# Editing a nanobody against ribonuclease P protein

The target is the protein component of ribonuclease P from Actinomycetes.

Target sequence: MLPAGNRLRRSQDFTLAVRRGRRAGRPLLVVYLYPGPAAEPSAPGHAARCDRSDSHPHAVENRELPPRAGFVVSKAIGGAVVRNRVKRRLRHLVRECLDQLPRGSLLVVRALPAAANASYQELAADLDAALRRLLSPKRQGRSA

Starting nanobody, numbered sequentially along its chain: EVQLVESGGGLVQAGGSLRLSCVASGIILDDDILAWYRQPPGNERDWVATIYDDKTYYADSVKGRFTVSRDNAKNTLYLQMNSLEPEDTATYYCWDAELDIWGQGTLVTVSS

A model of the two together, with the target as the first chain:
């Protein structure tokens, strides 16, 4: 089970990760990673005064939040026993990689149909491959 | 008013081929994660194939015989089925994973 501070719970946060995040699809699962808005404020008052000048002035504020993760396991995956087993395995796997996730990020793991009959090791391999892709820098990292 | 509509099912002899289509209306399929499932008579719905970002994935029972593809200009998902076997007899459904919606299905019957 994920610690309470690492659980993604609000539907709007799921939507944000899925619609605004990067996506990596594997045979058993899809991973969405929203790395945290560069401009999202963290707390009342600006936490850092290194003088931002991004499009939204508070790019550094959300770095105080821990990464949060949520899971989507549709009825297409199987019956309740199967879905609960898949969800439990994915939670355990994500718990083992929380340290790799950027602070303030939102992670959503969607099970795909083949996950219903996959081994734990197969799920782990797909999660690792998806995360490696998502956590790599974008190839065009331009600075001004 | 979002709909997925499958077509192309029918009766075919073992060893034959069929191409199924799934046309979307009310949505743009675009880069959605899409899949084909099938439900053999009297059985549960089984996964067949998935397409994501032009990557394709298949159940072991259909690898090498079935090909999933999509044509975004026609808002259509396809399943090309070759070397059909009697065990492929089922109602075939398309599924949009992002919206969690299904088509009504198209029946494929493979005779010996």
């Amino acid at each position: 089970m994920l610690p309470a501070g690492n659980r993604l719970r609000r539907s709007q946060d799921f939507t944000l990760a899925v619609r605004r995040g990067r996506r990596a699809g594997r045979p058993l699962l899809v991973v969405y990673l929203y790395p945290g808005p560069a401009a999202e404020p963290s707390a009342p008052g600006h936490a850092a005064r290194c003088d931002r000048s991004d499009s939204h002035p508070h790019a550094v504020e959300n770095r105080e939040l821990p990464p949060r993760a949520g899971f989507v396991v549709s009825k297409a995956i199987g019956g309740a026993v199967v879905r609960n087993r898949v969800k439990r395995r994915l939670r355990h796997l994500v718990r083992e990689c929380l340290d790799q996730l950027p602070r303030g990020s939102l992670l959503v793991v969607r099970a795909l149909p083949a996950a219903a009959n996959a081994s734990y090791q197969e799920l782990a391999a797909d999660l690792d491959a998806a995360l490696r892709r998502l956590l790599s820098p974008k190839r065009q990292g331009r600075s001004a | 008013e979002v709909q997925l509509v499958e077509s192309g099912g029918g009766l075919v002899q073992a060893g034959g081929s069929l191409r199924l289509s799934c046309v979307a209306s009310g949505i743009i399929l675009d880069d959605d994660i899409l899949a084909w499932y099938r439900q053999p008579p009297g059985n549960e719905r089984d996964w067949v194939a998935t397409i994501y970002d032009d990557k394709t994935y298949y159940a072991d029972s259909v690898k090498g015989r079935f090909t999933v593809s999509r044509d975004n200009a026609k808002n259509t998902l396809y399943l090309q089925m070759n070397s059909l076997e009697p065990e492929d007899t089922a109602t075939y459904y398309c599924w949009d994973a992002e919206l969690d919606i299904w088509g009504q299905g198209t029946l494929v019957t493979v005779s010996s």

Every structure and every effect on binding here is a computed estimate, presumably reasonable, but never measured.

## Y57→F

We begin in the binder's CDR2 with Y57→F, which ranks about level with the starting design for predicted binding. Tyrosine rests against the target's R26 and P27. Phenylalanine keeps the P27 contact, while the binder's Y52 picks up R26. The hydroxyl seems to add little, and we stay with the starting design.

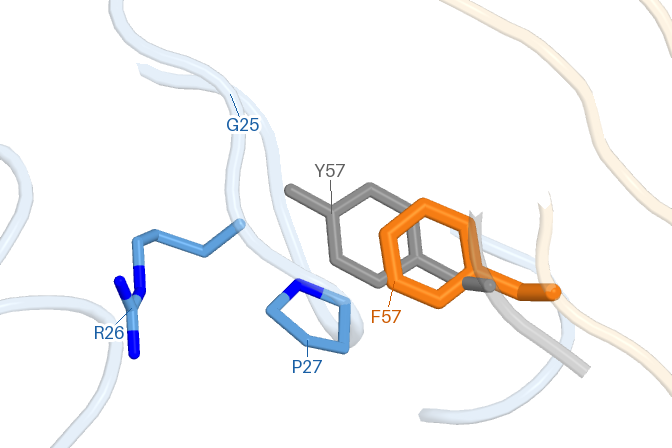
Y57→F beside target G25, R26 and P27, with the old side chain gray, the new one orange and the target's residues blue. Dashes in these pictures mark polar contacts in a single prediction; the text follows the consensus of the predictions, so the two can differ.

## D31→Q + Y52→L

According to the prediction, D31→Q + Y52→L binds far better than the starting design. In CDR1, glutamine preserves the backbone hydrogen bond that aspartate makes with target R23. In CDR2, leucine gives up tyrosine's hydrogen bond to the target's G25 backbone, but lies against both G25 and R26.

Elsewhere, binder K55 is no longer close to the like charge of target R133, and binder E98 loses its salt bridge to target R110. Closer packing and less repulsion may outweigh the lost bonds, though we cannot divide the credit between the edits. We carry both forward.

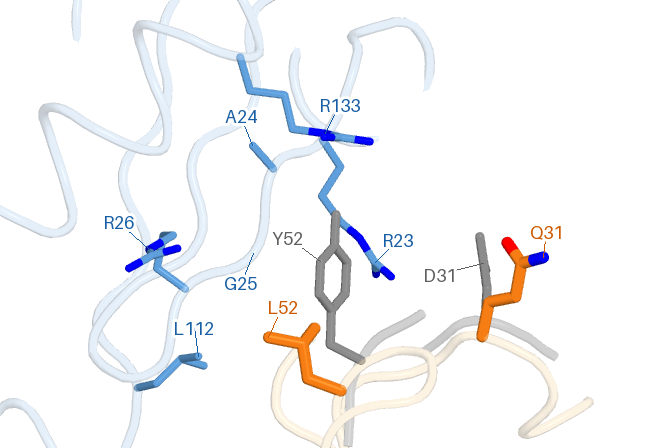
D31→Q + Y52→L, with target R23, G25, R26, L112 and R133.

## L52→I

Within the binder, L52→I lowers the predicted affinity relative to the best design so far. Leucine reaches target G25 and R26, whereas isoleucine keeps only G25. These side chains are isomers, so shape is the likely issue: branching nearer the backbone may suit this stretch of strand less well. Leucine stays.

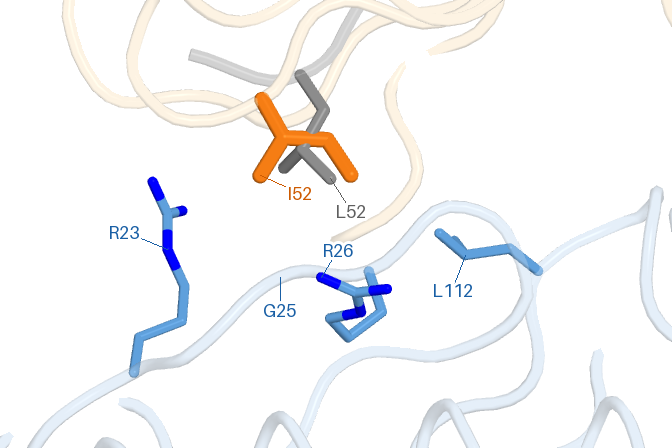
L52→I, with target R23, G25, R26 and L112.

## D53→H

Benchmarked against the best design so far, D53→H ranks far lower for predicted binding. This CDR2 aspartate forms a salt bridge with target R23, which histidine only grazes. Trading a small anion for a bulkier, mostly neutral ring plausibly fits poorly beside an arginine. We keep aspartate.

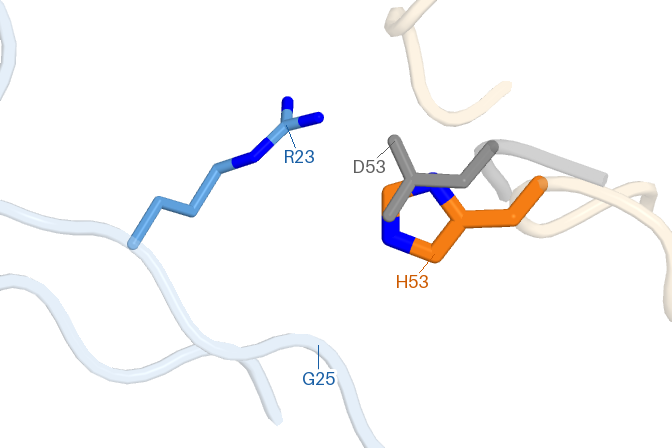
D53→H beside target R23 and G25.

## L52→H + E98→L

The L52→H + E98→L variant is predicted to bind far worse than the best design so far. Histidine still meets target G25 and replaces leucine's packing against R26 with a hydrogen bond to that residue's backbone. In CDR3, binder E98 has a salt bridge to target R23 and a hydrogen bond to Y32. Leucine can make neither, and merely brushes R23, Y32 and R110. That loss is a plausible cause, but either edit could contribute, and we keep neither.

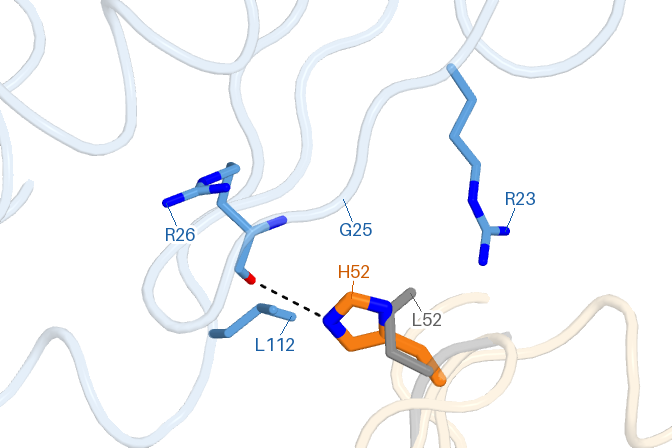
The L52→H edit, with target R23, G25, R26 and L112.

## T50→D

Changing the binder by T50→D sharply reduces its predicted affinity. This CDR2 threonine has only a glancing contact with target P113, and with aspartate the variant cannot be placed reliably on the target. The old contact hardly explains so large an effect, although a charge beside a nonpolar proline could be costly. Threonine remains.

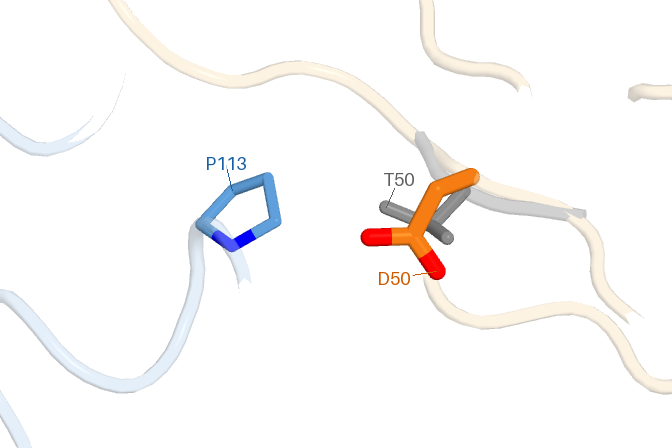
T50→D near target P113, with the variant laid onto the earlier design's pose.

## L52→A

Set against the best design so far, L52→A ranks far lower for predicted binding. Leucine covers target G25 and R26, while the alanine variant has no dependable binding arrangement for us to inspect. A methyl group is presumably too small to fill that space, so we keep leucine.

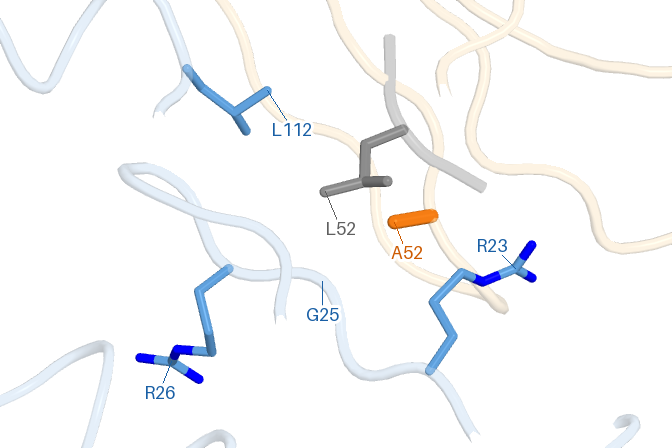
L52→A, with target R23, G25, R26 and L112.

## A97→V

The prediction has A97→V binding better than the best design so far. Alanine, in CDR3, makes a backbone hydrogen bond with target R110, whereas valine only skims R110 and L112. Nearby, binder W95 gains contact with target S74 and loses P113, and binder D100 drops its hydrogen bond to S74.

These contacts do not readily explain the gain. Valine may favor a slightly different loop shape. We carry it forward.

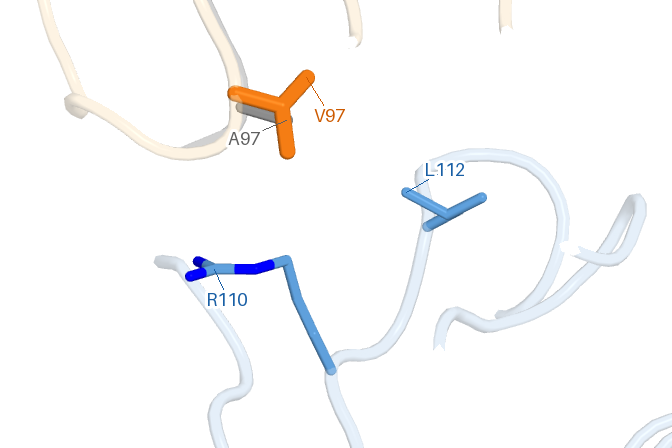
A97→V beside target R110 and L112.

## E98→W

In the binder, E98→W causes a large drop in predicted affinity. Glutamate pairs with target R23 and both hydrogen-bonds to and rests against Y32. With tryptophan, the placement of the binder becomes uncertain. This edit comes alone, so position 98 itself matters, probably because a large neutral ring cannot stand in for the carboxylate. Glutamate stays.

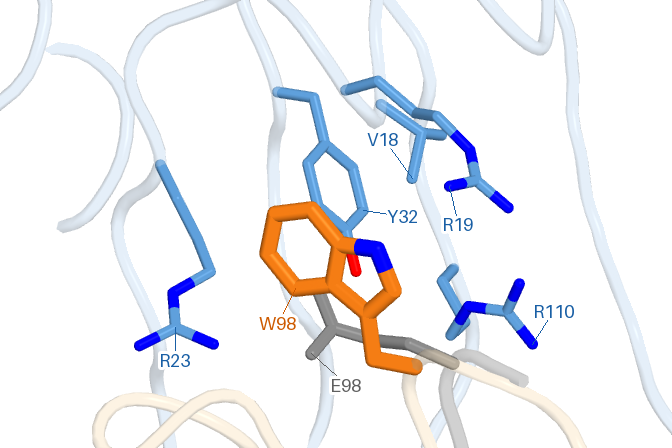
E98→W, with target V18, R19, R23, Y32 and R110.

## Y57→R + E98→L

Compared with the best design so far, Y57→R + E98→L ranks far lower for predicted binding. The edits remove the ring lying against target P27 and the acid engaging R23 and Y32, and no reliable complex emerges. Adding positive charge and removing negative charge may both be unfavorable on this arginine-rich surface, but we cannot separate their effects. Both are dropped.

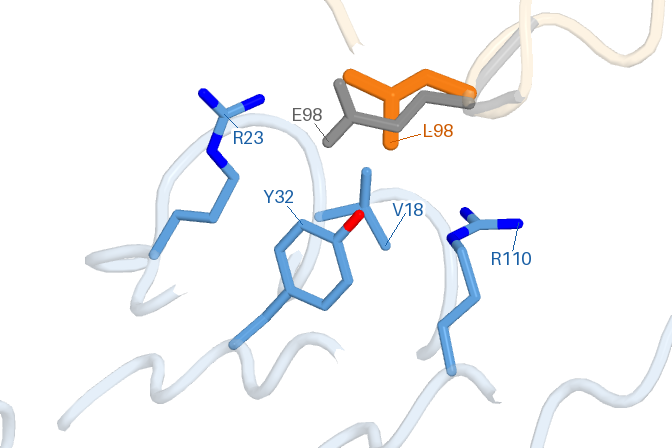
The E98→L edit near target V18, R23, Y32 and R110, with the variant laid onto the earlier design's pose.

## Y57→V

According to the prediction, Y57→V binds better than the best design so far. Valine meets target P27 just as tyrosine does, so that contact needs no ring. Around it, binder I33 gains contact with target L112, and binder L52 settles against R26.

There are apparent costs: binder K55 approaches the like charge of target R26, and binder D53 loses its salt bridge to R23. Perhaps the smaller side chain lets its neighbors pack well enough to compensate. Valine joins the best design so far.

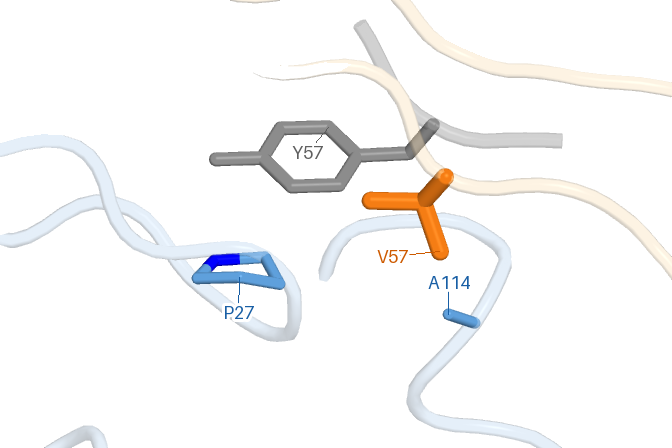
Y57→V beside target P27 and A114.

## L52→P + E98→I

Together, L52→P + E98→I greatly decrease the binder's predicted affinity. Proline keeps leucine's contact with target R26 but loses G25. Isoleucine lies against target R23 without glutamate's salt bridge or its hydrogen bond to Y32.

Binder D53 regains its salt bridge to R23 and hydrogen-bonds to the G25 backbone, while binder K55 is no longer near R26. These gains apparently cannot offset what is lost at the edited positions, and we keep neither edit.

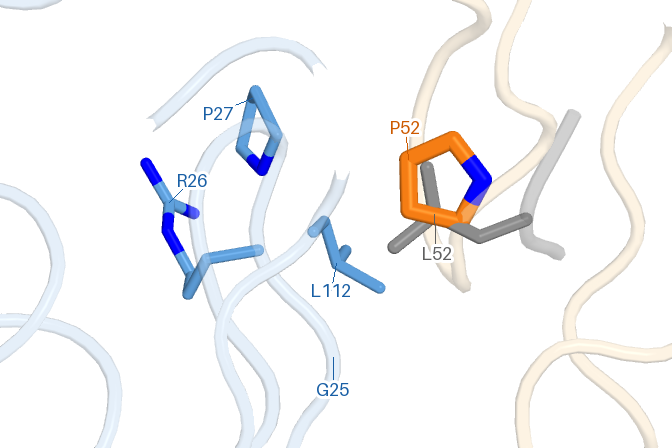
The L52→P edit, with target G25, R26, P27 and L112.

## L52→T + E98→R

Measured only by prediction, L52→T + E98→R ranks far below the best design so far for binding. Threonine loses leucine's hold on target G25 and just brushes R26 and L112. Arginine leaves glutamate's partners, target R23 and Y32, and rests against V18, as we might expect if R23 repels it. Binder D53 again recovers its salt bridge to R23, without rescuing the variant. Either edit could be responsible, and both are set aside.

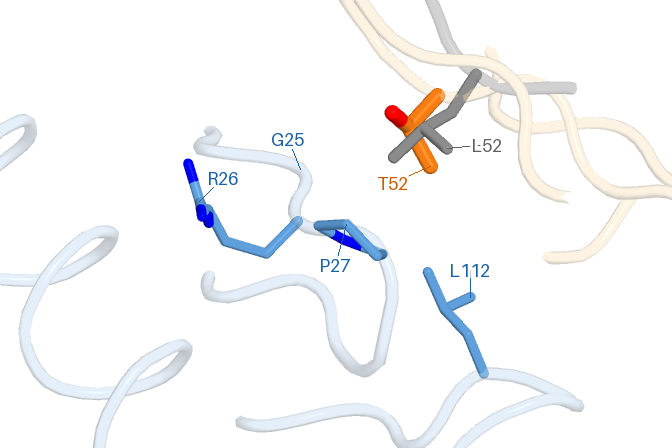
The L52→T edit, with target G25, R26, P27 and L112.

## T50→N

The T50→N variant is predicted to bind about as well as the best design so far. Like threonine, asparagine makes only slight contact with target P113. Binder D53 regains R23 and binder E98 rests against Y32, while binder I33 loses target R23 and L112, and binder L52 loses R26. These shifts may cancel out. Since asparagine resembles aspartate in size, charge becomes the likelier explanation for the T50→D result. We retain threonine.

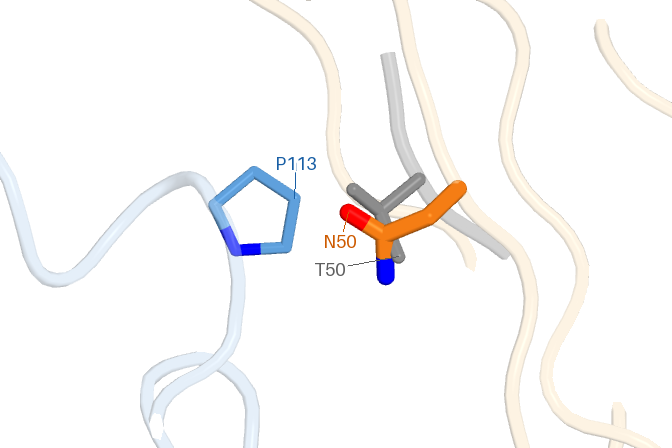
T50→N near target P113.

## E98→D

Within the binder, E98→D sharply lowers the predicted affinity. Glutamate reaches target R23 and Y32, but the aspartate variant yields no trustworthy arrangement. The charge is unchanged and the side chain is just one methylene shorter, which suggests that reach matters along with charge. We keep glutamate.

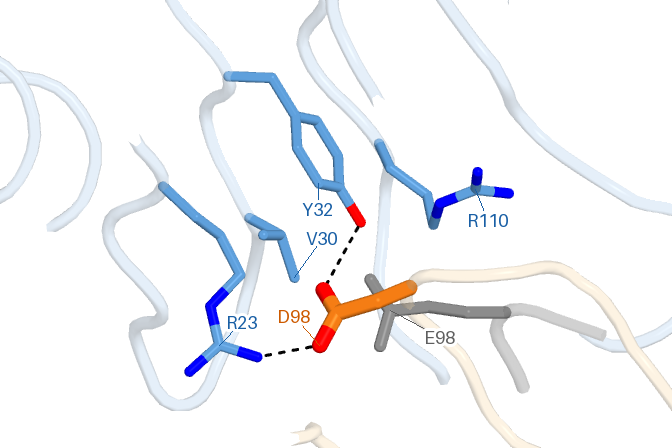
E98→D, with target R23, V30, Y32 and R110.

## V57→I

Benchmarked against the best design so far, V57→I ranks about equally for predicted binding. Both side chains sit against target P27, though with isoleucine binder I33 loses contact with target R23. The extra carbon seems to be tolerated without adding anything, so valine stays.

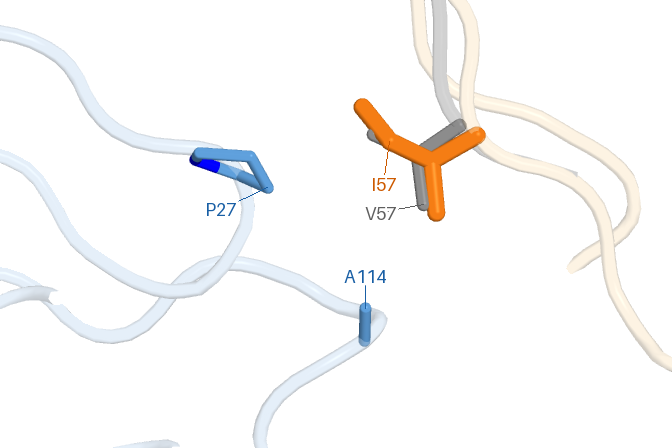
V57→I beside target P27 and A114.

## T50→P + E98→Q

By the prediction, T50→P + E98→Q binds far worse than the best design so far. Threonine sits lightly by target P113 and glutamate engages R23 and Y32, but with both replaced the binder cannot be positioned with any certainty. Proline may distort the binder's backbone, and glutamine has glutamate's length without its charge. We cannot tell which matters more, and neither goes forward.

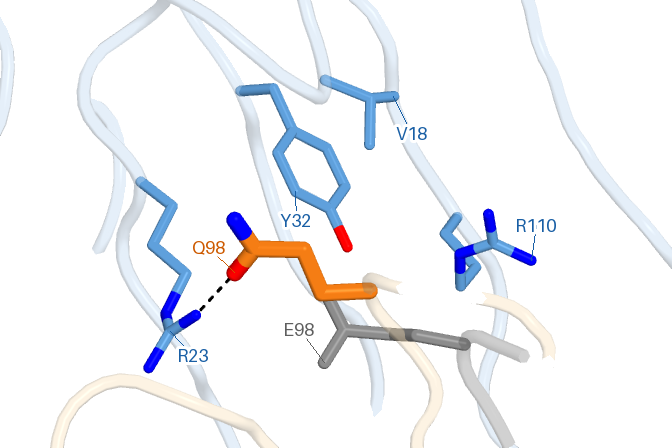
The E98→Q edit, with target V18, R23, Y32 and R110.

## T50→M

The T50→M edit leaves the binder's predicted affinity about the same. Where threonine only grazes target P113, the longer methionine reaches P27 and L112. Meanwhile, binder I33 loses target R23 and binder L52 loses R26, so the new packing may simply replace the old. Threonine stays.

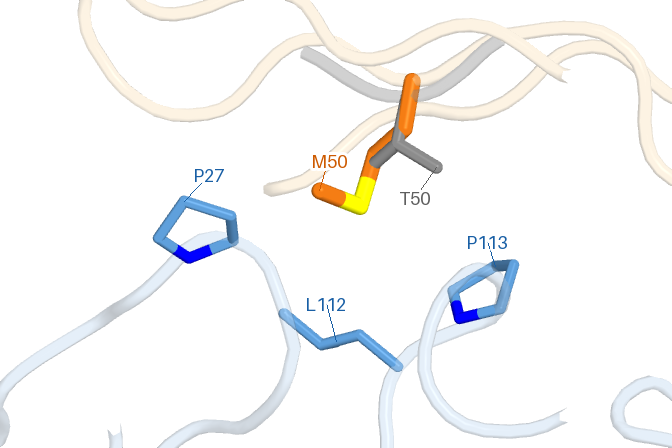
T50→M, with target P27, L112 and P113.

## What this target wants from a binder

The best design overall carries D31→Q + Y52→L + Y57→V + A97→V. It is predicted to bind far better than the start, with a confidently modelled interface.

Final sequence: EVQLVESGGGLVQAGGSLRLSCVASGIILDQDILAWYRQPPGNERDWVATILDDKTVYADSVKGRFTVSRDNAKNTLYLQMNSLEPEDTATYYCWDVELDIWGQGTLVTVSS

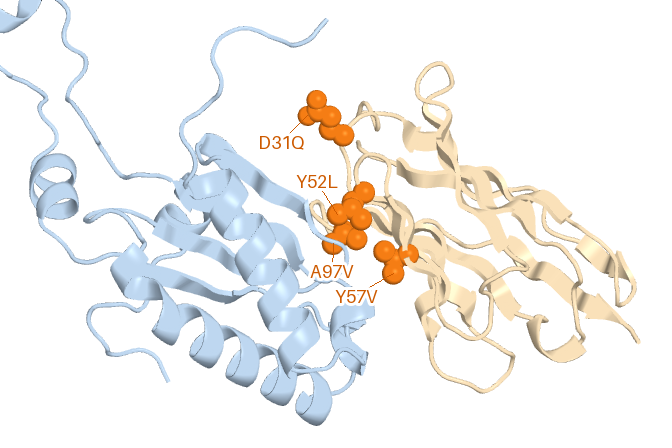
The whole final complex, with the target pale blue, the binder pale orange and the side chains that differ from the start as orange spheres.

The predictions favor glutamate at binder position 98, with the charge and length to reach target R23 and Y32. Every variant that replaces it fares far worse, although only tryptophan and aspartate are tried alone. They also favor aspartate over histidine at 53, even though its salt bridge comes and goes.

For packing, they favor leucine at binder position 52, against target G25 and R26, and a branched aliphatic residue at 57, valine or isoleucine, against P27. Valine is preferred to alanine at 97, for reasons the contacts leave open. Position 50 accepts neutral threonine, asparagine or methionine. Q31 keeps a backbone hydrogen bond with target R23, but its own contribution is never isolated.

The remaining packing comes from binder residues left unedited, so their preferences are untested. I33 meets target R23, V30 and L112, while the aromatic Y37, W47, W95 and W102 together cover target S74, A76, P113 and A114. Y37 also hydrogen-bonds to the A76 backbone. Binder K55 remains near target R26 and R133, a possible source of repulsion.

The predictions argue against shortening or replacing the glutamate at 98, shrinking or rebranching the leucine at 52, and putting aspartate at 50. They favor keeping a well-placed acid by R23, with nonpolar side chains shaped to the target's G25 to P27 stretch.